Mutating an antibody Fv against a YbaB/EbfC protein

The target was a YbaB/EbfC DNA-binding family protein from Amycolatopsis.

Target sequence: MSYQDELYHLAREIDATVAAVEQAATGAARNRVTWMLPGELGSVTVTGAGELVDVSVDVAAMKDYSTASLSRQLLLGIQRAEETAARRFETAIAAVRDEERLV

Starting Fv, numbered sequentially along the heavy (H:) and light (L:) chains: VH: QVQLLESGGGLVQPGRSLRLSCAASGFTISSYDMHWVRQPPGKGLEWVSGSEAITGDTVYADSVKGRFTISRDSAKNSLHLQMNSLRVEDTALYYCAKVKDYDDDPAGLTEAFGIWGQGTMVTVSS VL: AIRMTQSPSSLSASVGDRVTITCRASQSIGDFLNWYQQKPGKAPNLLIYAASILHSGVPSRFSGSGSGTDFTLTISSLQPEDFATYYCQQDFKKPLTFGGGTKVEIK

Folding the sequences together gives this model.
């Protein structure tokens, strides 16, 4: 078989790997991450890609917190949700790459 | 350049009323959470009341609820404390306090009192 | 309301001593704990906010530590100007509350 046939097969395998990674990335992006705020204050939800989707706060619980503490908890919650989403995304992509790997 | 000046203290009999004022200069009072803190002679600090800038919400210590009312006057750039049904245990030096400026660090989100006035003395005595 | 308990209520120390003051909250308050210094006849001054962050202009001999319920203010080498009363204060939940104070006196 020609060297050109080997290049063609390699290109097809690269395309398949790219498609599998893209499909896993799309699937991972649909999985939501919800971070629970302390004191039953509520939750923050981001997409698997880390985009903020929802902030749900118990209005009655809001009255108990200072403005500064409420604001800081929300910001930290968003940061934690985004960090978790990033870690899950990388794990999902790594798992697909391992499945596609040739020895 | 940022200053808080309290006034309106004095000697009053129990059951009477006083209105405290806190004039702010060097900043716009409507932009910051503001608080009243009192200190009985020879004793520790006690938080009395707070006014939240963004929401307009007011909050009170249990010991003063229903008797004291915190308010703002944007035109005069001032904070006020209406004190009704005064009791001997309300005797204290009353401070006005401004919450520390926000910064971009999440830890900088605080209700810490960065600027204090000199205080105005309220004495409730028969 | 969240109760704040300071100890000791007073202490005597010499210039150059390491001084430690503790503050305990009746429930977890994360790092929402502030420290103030008050000299006789003066208004309080903010020393530390968020449990451990020095306010602008505060000397580096002051430090704060802790989270949750147990907090500590430390003065690494006491100076003559540090003889004062120190207060902790939580800003986690309403109503805001102060500790009872710790008076630091010359031995």
């Amino acid at each position: 078989m020609s060297y050109q046939d080997e290049l063609y097969h390699l290109a097809r395998e690269i395309d398949a790997t790219v498609a599998a990674v893209e499909q896993a990335a799309t699937g991972a992006a649909r999985n939501r991450v919800t971070w629970m705020l302390p004191g039953e204050l509520g939750s923050v939800t981001v997409t698997g890609a880390g985009e903020l989707v929802d902030v749900s706060v118990d209005v009655a619980a809001m009255k108990d917190y200072s403005t500064a503490s409420l604001s800081r908890q929300l910001l930290l919650g968003i940061q934690r949700a985004e960090e978790t989403a990033a870690r899950r995304f990388e794990t999902a992509i790594a798992a697909v790459r391992d499945e596609e790997r040739l020895v | 350049q940022v200053q808080l000046l309290e006034s309106g203290g004095g000697l009053v009999q129990p059951g009477r009323s006083l209105r405290l004022s806190c004039a702010a200069s060097g900043f716009t009072i409507s932009s910051y959470d503001m608080h009243w803190v009192r200190q009985p002679p020879g004793k520790g600090l006690e938080w009395v009341s707070g006014s939240e800038a963004i929401t307009g919400d007011t909050v009170y210590a249990d010991s003063v609820k229903g008797r004291f009312t915190i308010s703002r006057d944007s035109a005069k750039n001032s904070l006020h404390l209406q004190m009704n049904s005064l009791r001997v245990e309300d005797t204290a030096l009353y401070y006005c306090a401004k919450v520390k400026d926000y910064d971009d660090d999440p830890a900088g989100l605080t209700e810490a009192f960065g600027i204090w006035g000199q205080g105005t003395m309220v004495t409730v005595s028969s | 309301a969240i109760r704040m308990t300071q100890s000791p209520s007073s202490l005597s120390a010499s210039v150059g001593d390491r001084v430690t003051i503790t503050c305990r909250a009746s429930q977890s308050i994360g790092d929402f704990l502030n420290w103030y210094q008050q000299k006789p006849g003066k208004a309080p001054n903010l020393l530390i906010y968020a449990a451990s962050i020095l306010h602008s202009g505060v000397p580096s001999r002051f430090s704060g530590s802790g989270s949750g319920t147990d907090f500590t203010l430390t003065i690494s080498s006491l100076q003559p100007e540090d003889f004062a009363t120190y207060y902790c204060q939580q800003d986690f939940k309403k109503p805001l509350t102060f500790g009872g104070g710790t008076k630091v006196e010359i031995k």

All structures and binding changes were predicted by computation, and none was confirmed by measurement.

Relative to the starting design, the first parent, L:F92V + L:K94D greatly weakened the predicted association. In CDR-L3, L:Phe92 had packed on target Tyr65, and L:Lys94 against target Asp64, Tyr65 and Ser66. The variant had no reliable pose. Valine removed an aromatic ring and aspartate put negative charge near target Asp64, so either could have been responsible.

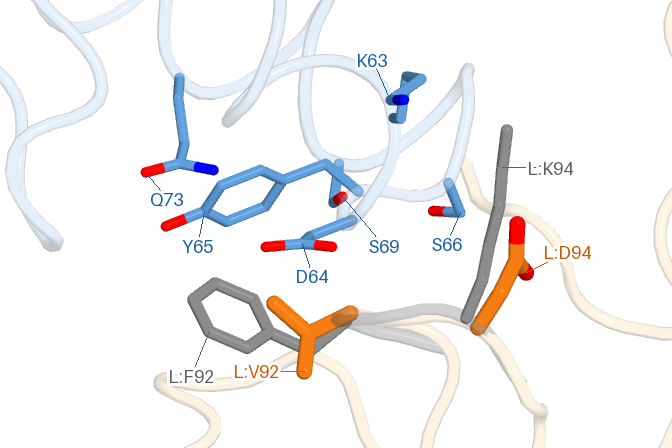
L:F92V + L:K94D, placed on the parent's pose near target Asp64, Tyr65 and Ser66, with old side chains gray, new ones orange and target residues blue. Each close-up shows one of several predicted models, with close polar atoms joined by dashes; a bond that most other predictions lack is treated as absent in the text.

For L:F32L + L:K93N, the short version was likely much worse binding. L:Phe32 in CDR-L1 had rested on target Ser69 and Arg72, and L:Lys93 in CDR-L3 on target Asp64 and Tyr65. No convincing complex emerged. Leucine lacks a flat face to lay against arginine, and asparagine lacks lysine's reach and charge; both losses may have mattered.

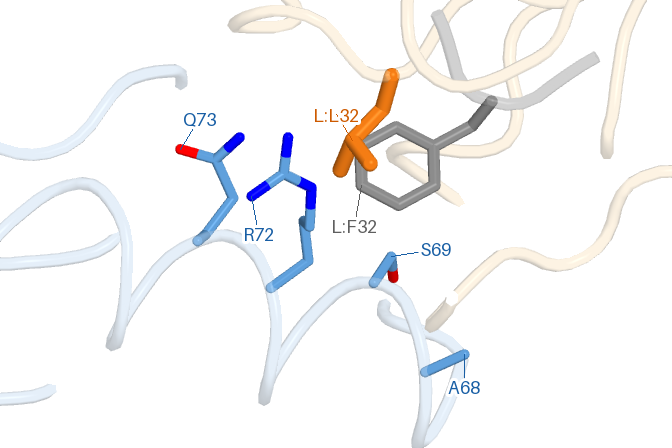
L:F32L beside target Ser69 and Arg72.

For predicted binding, H:L109F was roughly neutral, and the parent was kept. This CDR-H3 leucine had packed on target Ser71 and Arg72. Phenylalanine did likewise, adding contact with target Ala68 and a backbone hydrogen bond to Arg72. The site apparently had room for a ring without rewarding it.

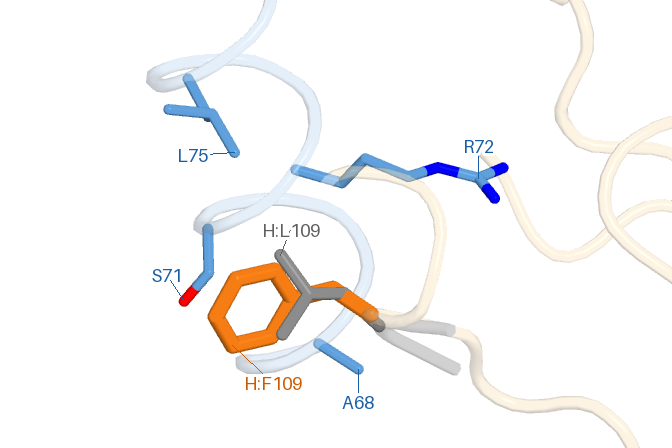
H:L109F with target Ala68, Ser71 and Arg72.

Between H:D33S + H:E111R and the parent, the predicted advantage went heavily to the parent. H:Asp33 in CDR-H1 had only grazed target Thr67, and H:Glu111 in CDR-H3 had grazed target Thr67 and Ala68, yet the variant could not be placed with confidence. Such faint contacts did not explain the loss, though removing one negative charge and reversing another might have disturbed the loops.

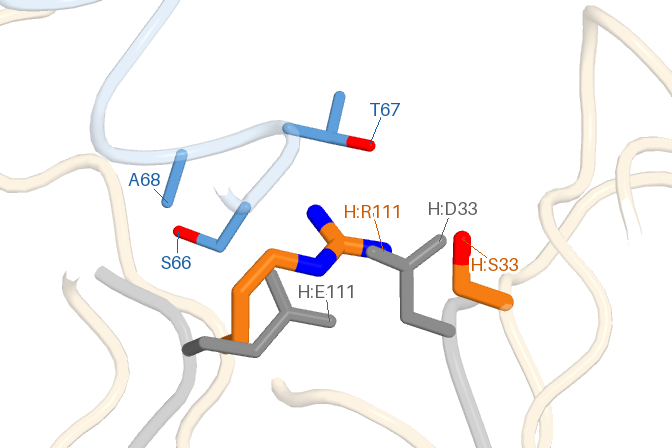
H:D33S + H:E111R near target Ser66, Thr67 and Ala68.

All told, the L:G30D + L:K94S variant was predicted to bind more strongly, and it became the parent. L:Gly30 in CDR-L1 had made no lasting contact, whereas aspartate formed a salt bridge with target Arg80. L:Ser94 gave up lysine's packing but kept the hydrogen bond to target Asp64, which joins backbone to backbone and needs no particular side chain. Elsewhere, a backbone hydrogen bond to target Arg72 disappeared at H:Ala107 and appeared at L:Asp31. The new charge pair was a plausible source of the gain, but was never tested alone.

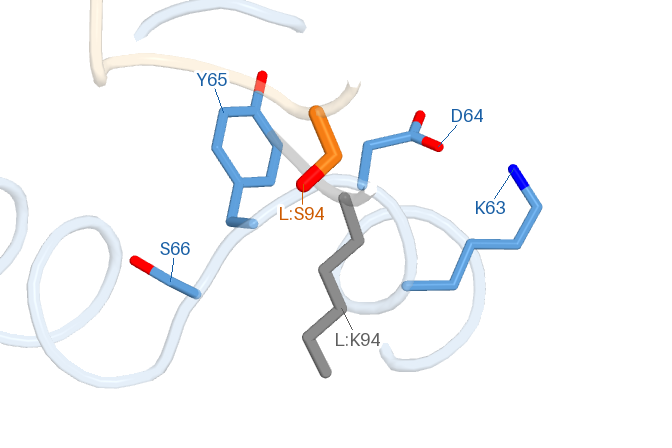
L:K94S alongside target Asp64, Tyr65 and Ser66.

The computed effect of H:P106K + L:F92M was strongly unfavorable for binding. H:Pro106 in CDR-H3 had lain against target Leu75, while L:Phe92 now packed on target Pro38, Tyr65 and Gln73. The variant found no dependable pose. A charge beside a hydrophobic helix surface could have been costly, as could trading a rigid ring for flexible methionine.

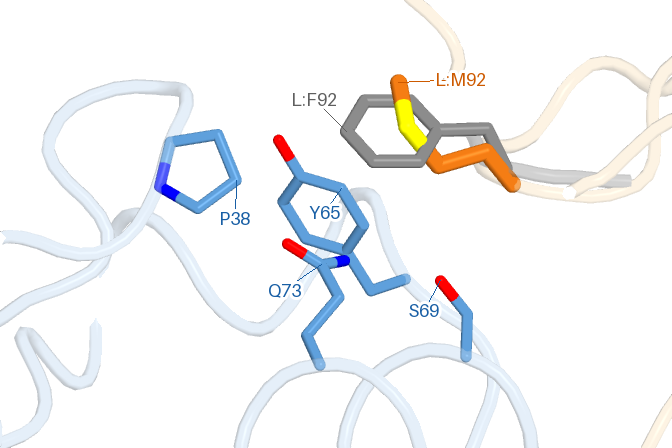
L:F92M, placed on the parent's pose among target Pro38, Tyr65, Ser69 and Gln73.

Relative to the parent, L:D31E + L:F32R sharply weakened the modelled association. L:Asp31 had formed a salt bridge with target Arg72, and L:Phe32 had covered target Ser69, Arg72 and Gln73. The new contacts could not be established. Glutamate preserved the charge at greater length, while arginine brought positive charge next to target Arg72, perhaps the more disruptive change.

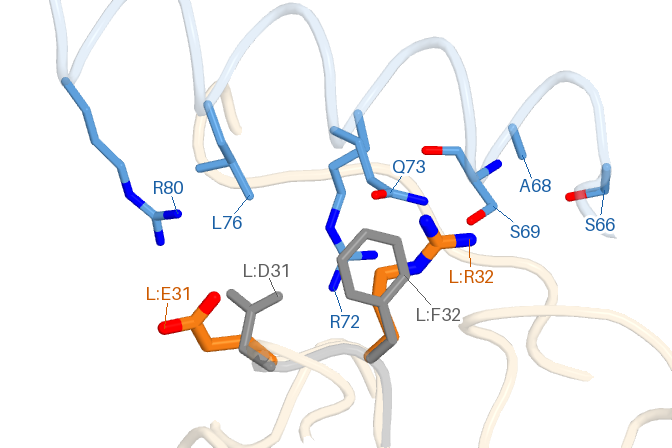
L:D31E + L:F32R, placed on the parent's pose around target Ser69, Arg72 and Gln73.

In short, L:F32V likely meant much worse binding. With the ring that had covered target Ser69, Arg72 and Gln73 gone, no credible pose remained. Because this mutation stood alone, it showed that a small hydrophobic side chain was not enough in the model. Together with the leucine and arginine variants, it suggested a need for a broad aromatic face.

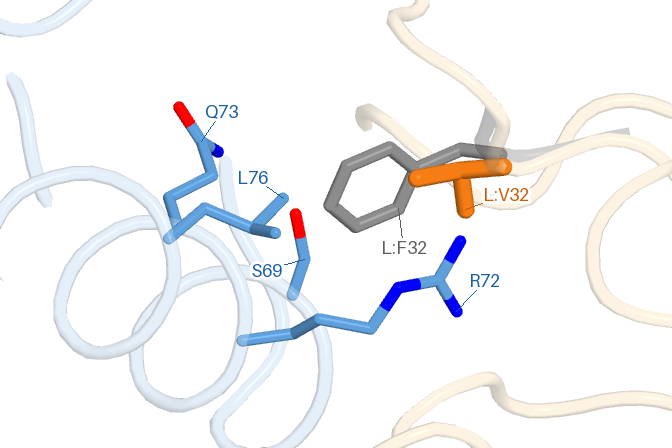
L:F32V, placed on the parent's pose near target Ser69, Arg72 and Gln73.

For predicted binding, L:F92A + L:K93Y was severely detrimental. L:Phe92 had contacted target Pro38, Tyr65 and Gln73, and in this parent L:Lys93 both packed on target Asp64 and Tyr65 and formed a salt bridge with Asp64. The binding geometry became uncertain. Alanine offers little to pack with and tyrosine has no positive charge, so the pair probably stripped support from adjacent CDR-L3 positions.

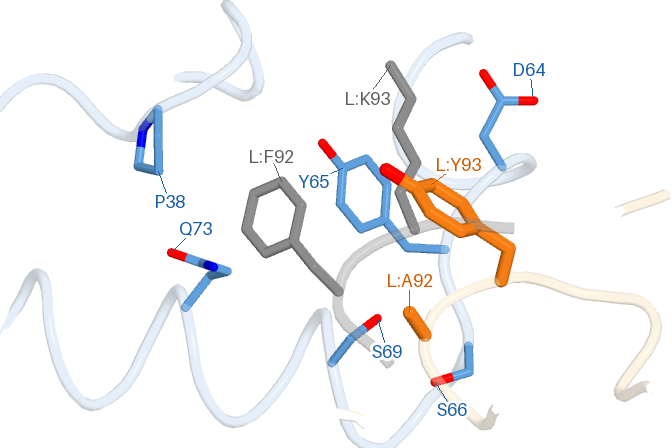
L:F92A + L:K93Y with target Pro38, Asp64, Tyr65 and Gln73.

With H:P106I set against the parent, the predicted advantage went to the variant, which became the new parent. Proline had packed on target Leu75; isoleucine reached both Leu75 and Leu76. L:Phe32 also gained contact with target Leu76. This single mutation earned the credit, probably because a larger, branched hydrocarbon covered more of the helix's hydrophobic surface.

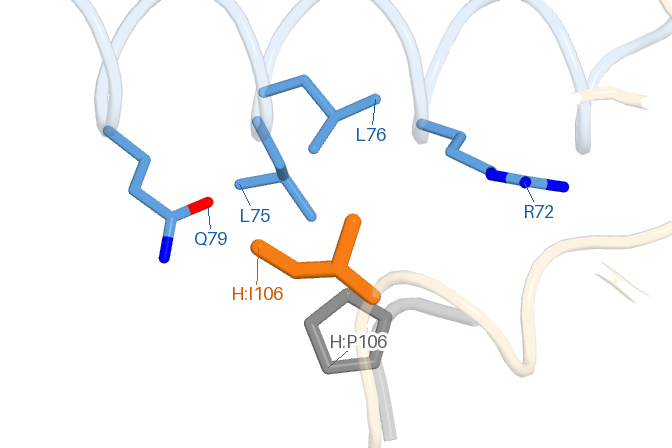
H:P106I beside target Leu75 and Leu76.

Overall, the L:F92I variant was expected to bind about as well as the parent, and it was not carried forward. Isoleucine kept the packing on target Gln73 and the backbone hydrogen bond to target Ser69, but lost target Pro38 and Tyr65. The ring was therefore dispensable here, a caution against blaming L:92 alone for the earlier paired losses.

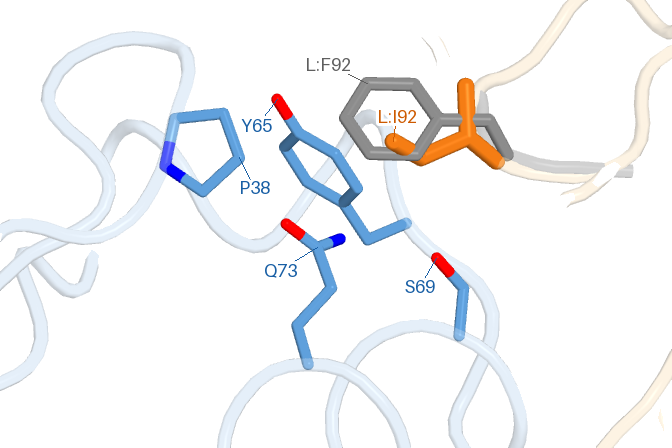
L:F92I among target Pro38, Tyr65, Ser69 and Gln73.

The modelled effect of H:L109V + L:K93V was highly unfavorable. H:Leu109 had packed on target Ala68, Ser71 and Arg72, and L:Lys93 on target Asp64 and Tyr65. No trustworthy pose was obtained. Valine shortened both side chains and removed the charge near target Asp64, so the variant may have fallen short of either surface.

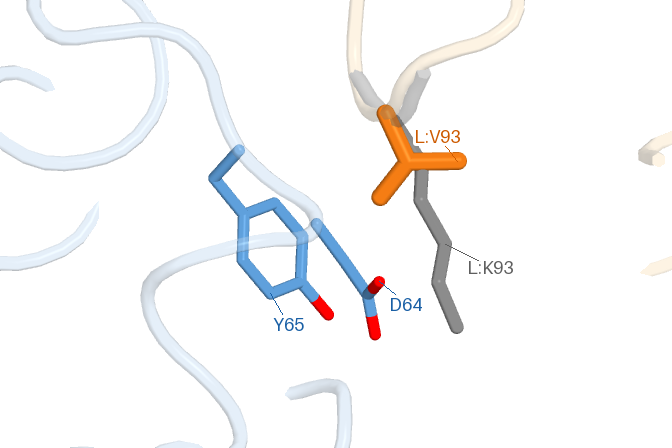
L:K93V, placed on the parent's pose beside target Asp64 and Tyr65.

Compared with the parent, H:L109N + L:D91L greatly weakened the predicted association. Asparagine put a polar amide where leucine had packed on target Ala68, Ser71 and Arg72. L:Asp91 in CDR-L3 had only brushed target Ser69 and Arg72, but leucine removed a negative charge near that arginine. With no well-defined complex to inspect, either explanation remained possible.

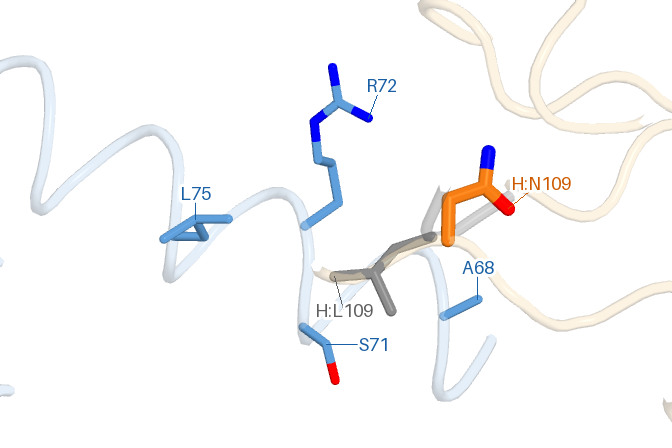
H:L109N with target Ala68, Ser71 and Arg72.

The short version for L:D31G + L:S94W was likely better binding, and this variant became the parent. L:Gly31 lost the salt bridge with target Arg72 but retained the backbone hydrogen bond. L:Trp94 kept its own backbone bond to target Asp64 and added packing across Asp64, Tyr65 and Ser66, which serine had lacked. The large indole plausibly outweighed the lost charge pair, although the mutations were not separated.

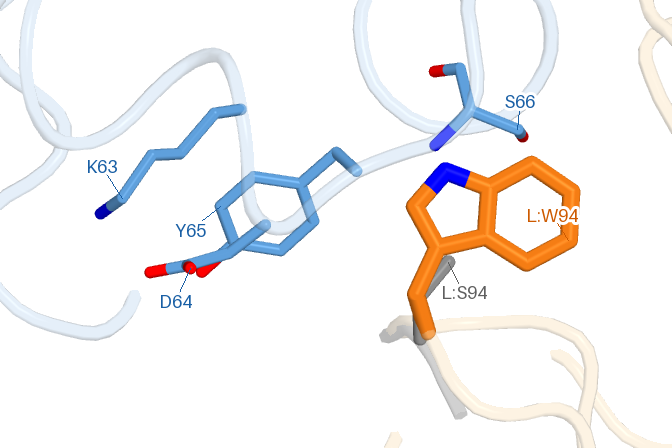
L:S94W alongside target Asp64, Tyr65 and Ser66.

For computed binding, H:I106V + L:D91L was very detrimental. H:Ile106 had by now packed on target Arg72, Leu75 and Leu76, whereas valine, one carbon smaller, only skimmed Arg72. L:Leu91 kept a faint contact with target Ser69 and no longer reached Arg72. The lost packing offered an explanation, but L:D91L had also appeared in an earlier large loss and could have contributed.

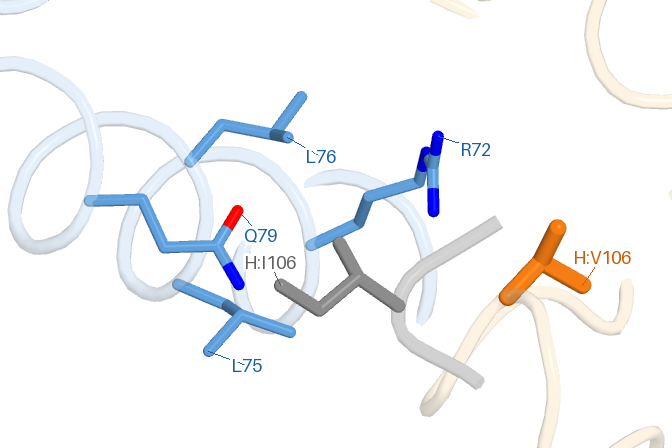
H:I106V near target Arg72, Leu75 and Leu76.

Between H:L109I + H:T110G and the parent, the prediction was essentially a tie, so the parent stayed. H:Ile109 packed on target Ala68 and Arg72 and made a backbone hydrogen bond to Arg72, but lost Ser71. H:Thr110 had been marginal to the interface, and glycine merely grazed target Ala68. H:Glu111 gained a hydrogen bond to target Ser66. These small gains and losses seemingly balanced.

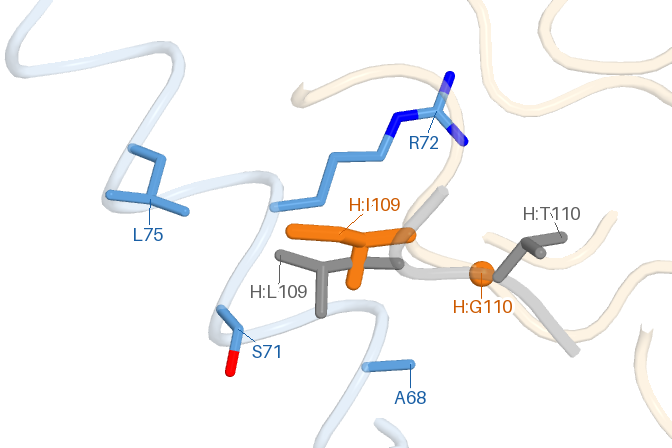
H:L109I + H:T110G with target Ala68, Ser71 and Arg72.

The best design carried H:P106I + L:G30D + L:D31G + L:K94W. It was predicted to bind far better than the starting Fv, with moderate confidence in its modelled interface.

Final sequence: VH: QVQLLESGGGLVQPGRSLRLSCAASGFTISSYDMHWVRQPPGKGLEWVSGSEAITGDTVYADSVKGRFTISRDSAKNSLHLQMNSLRVEDTALYYCAKVKDYDDDIAGLTEAFGIWGQGTMVTVSS VL: AIRMTQSPSSLSASVGDRVTITCRASQSIDGFLNWYQQKPGKAPNLLIYAASILHSGVPSRFSGSGSGTDFTLTISSLQPEDFATYYCQQDFKWPLTFGGGTKVEIK

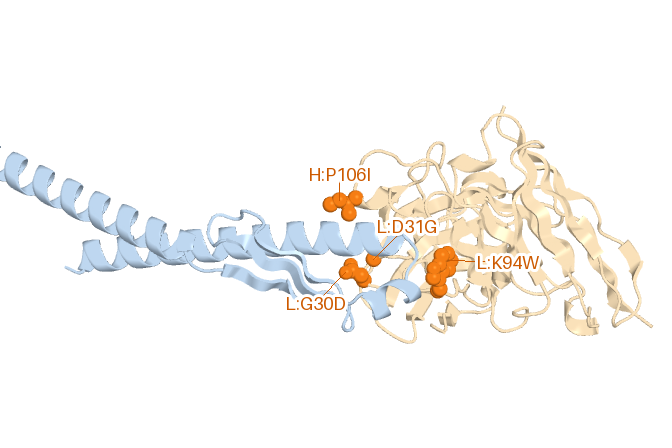
The whole final complex, with the target pale blue, the binder pale orange and side chains that differ from the start as orange spheres.

Along the target helix, the predictions favored broad nonpolar packing. The clearest cases were phenylalanine at L:32, over target Ser69, Arg72, Gln73 and Leu76, and isoleucine at H:106, against target Arg72, Leu75 and Leu76. A sizeable hydrophobic residue also suited H:109 (leucine, phenylalanine or isoleucine) and L:92 (phenylalanine or isoleucine).

At target Asp64 to Ser66, the predictions favored lysine at L:93 and tryptophan at L:94, with its backbone hydrogen bond intact. Acidic residues completed the interface: L:Asp30 paired with target Arg80, and H:Glu52 in CDR-H2, never varied, hydrogen-bonded to target Thr67. The salt bridge from L:31 to target Arg72 could be given up, at least alongside L:Trp94.

The predictions argued most directly against shrinking L:Phe32. On weaker evidence from paired mutations, they also disfavored valine or lysine at H:106, valine or asparagine at H:109, aspartate at L:94, and replacing L:Lys93, L:Asp91 or the acidic pair H:Asp33 and H:Glu111.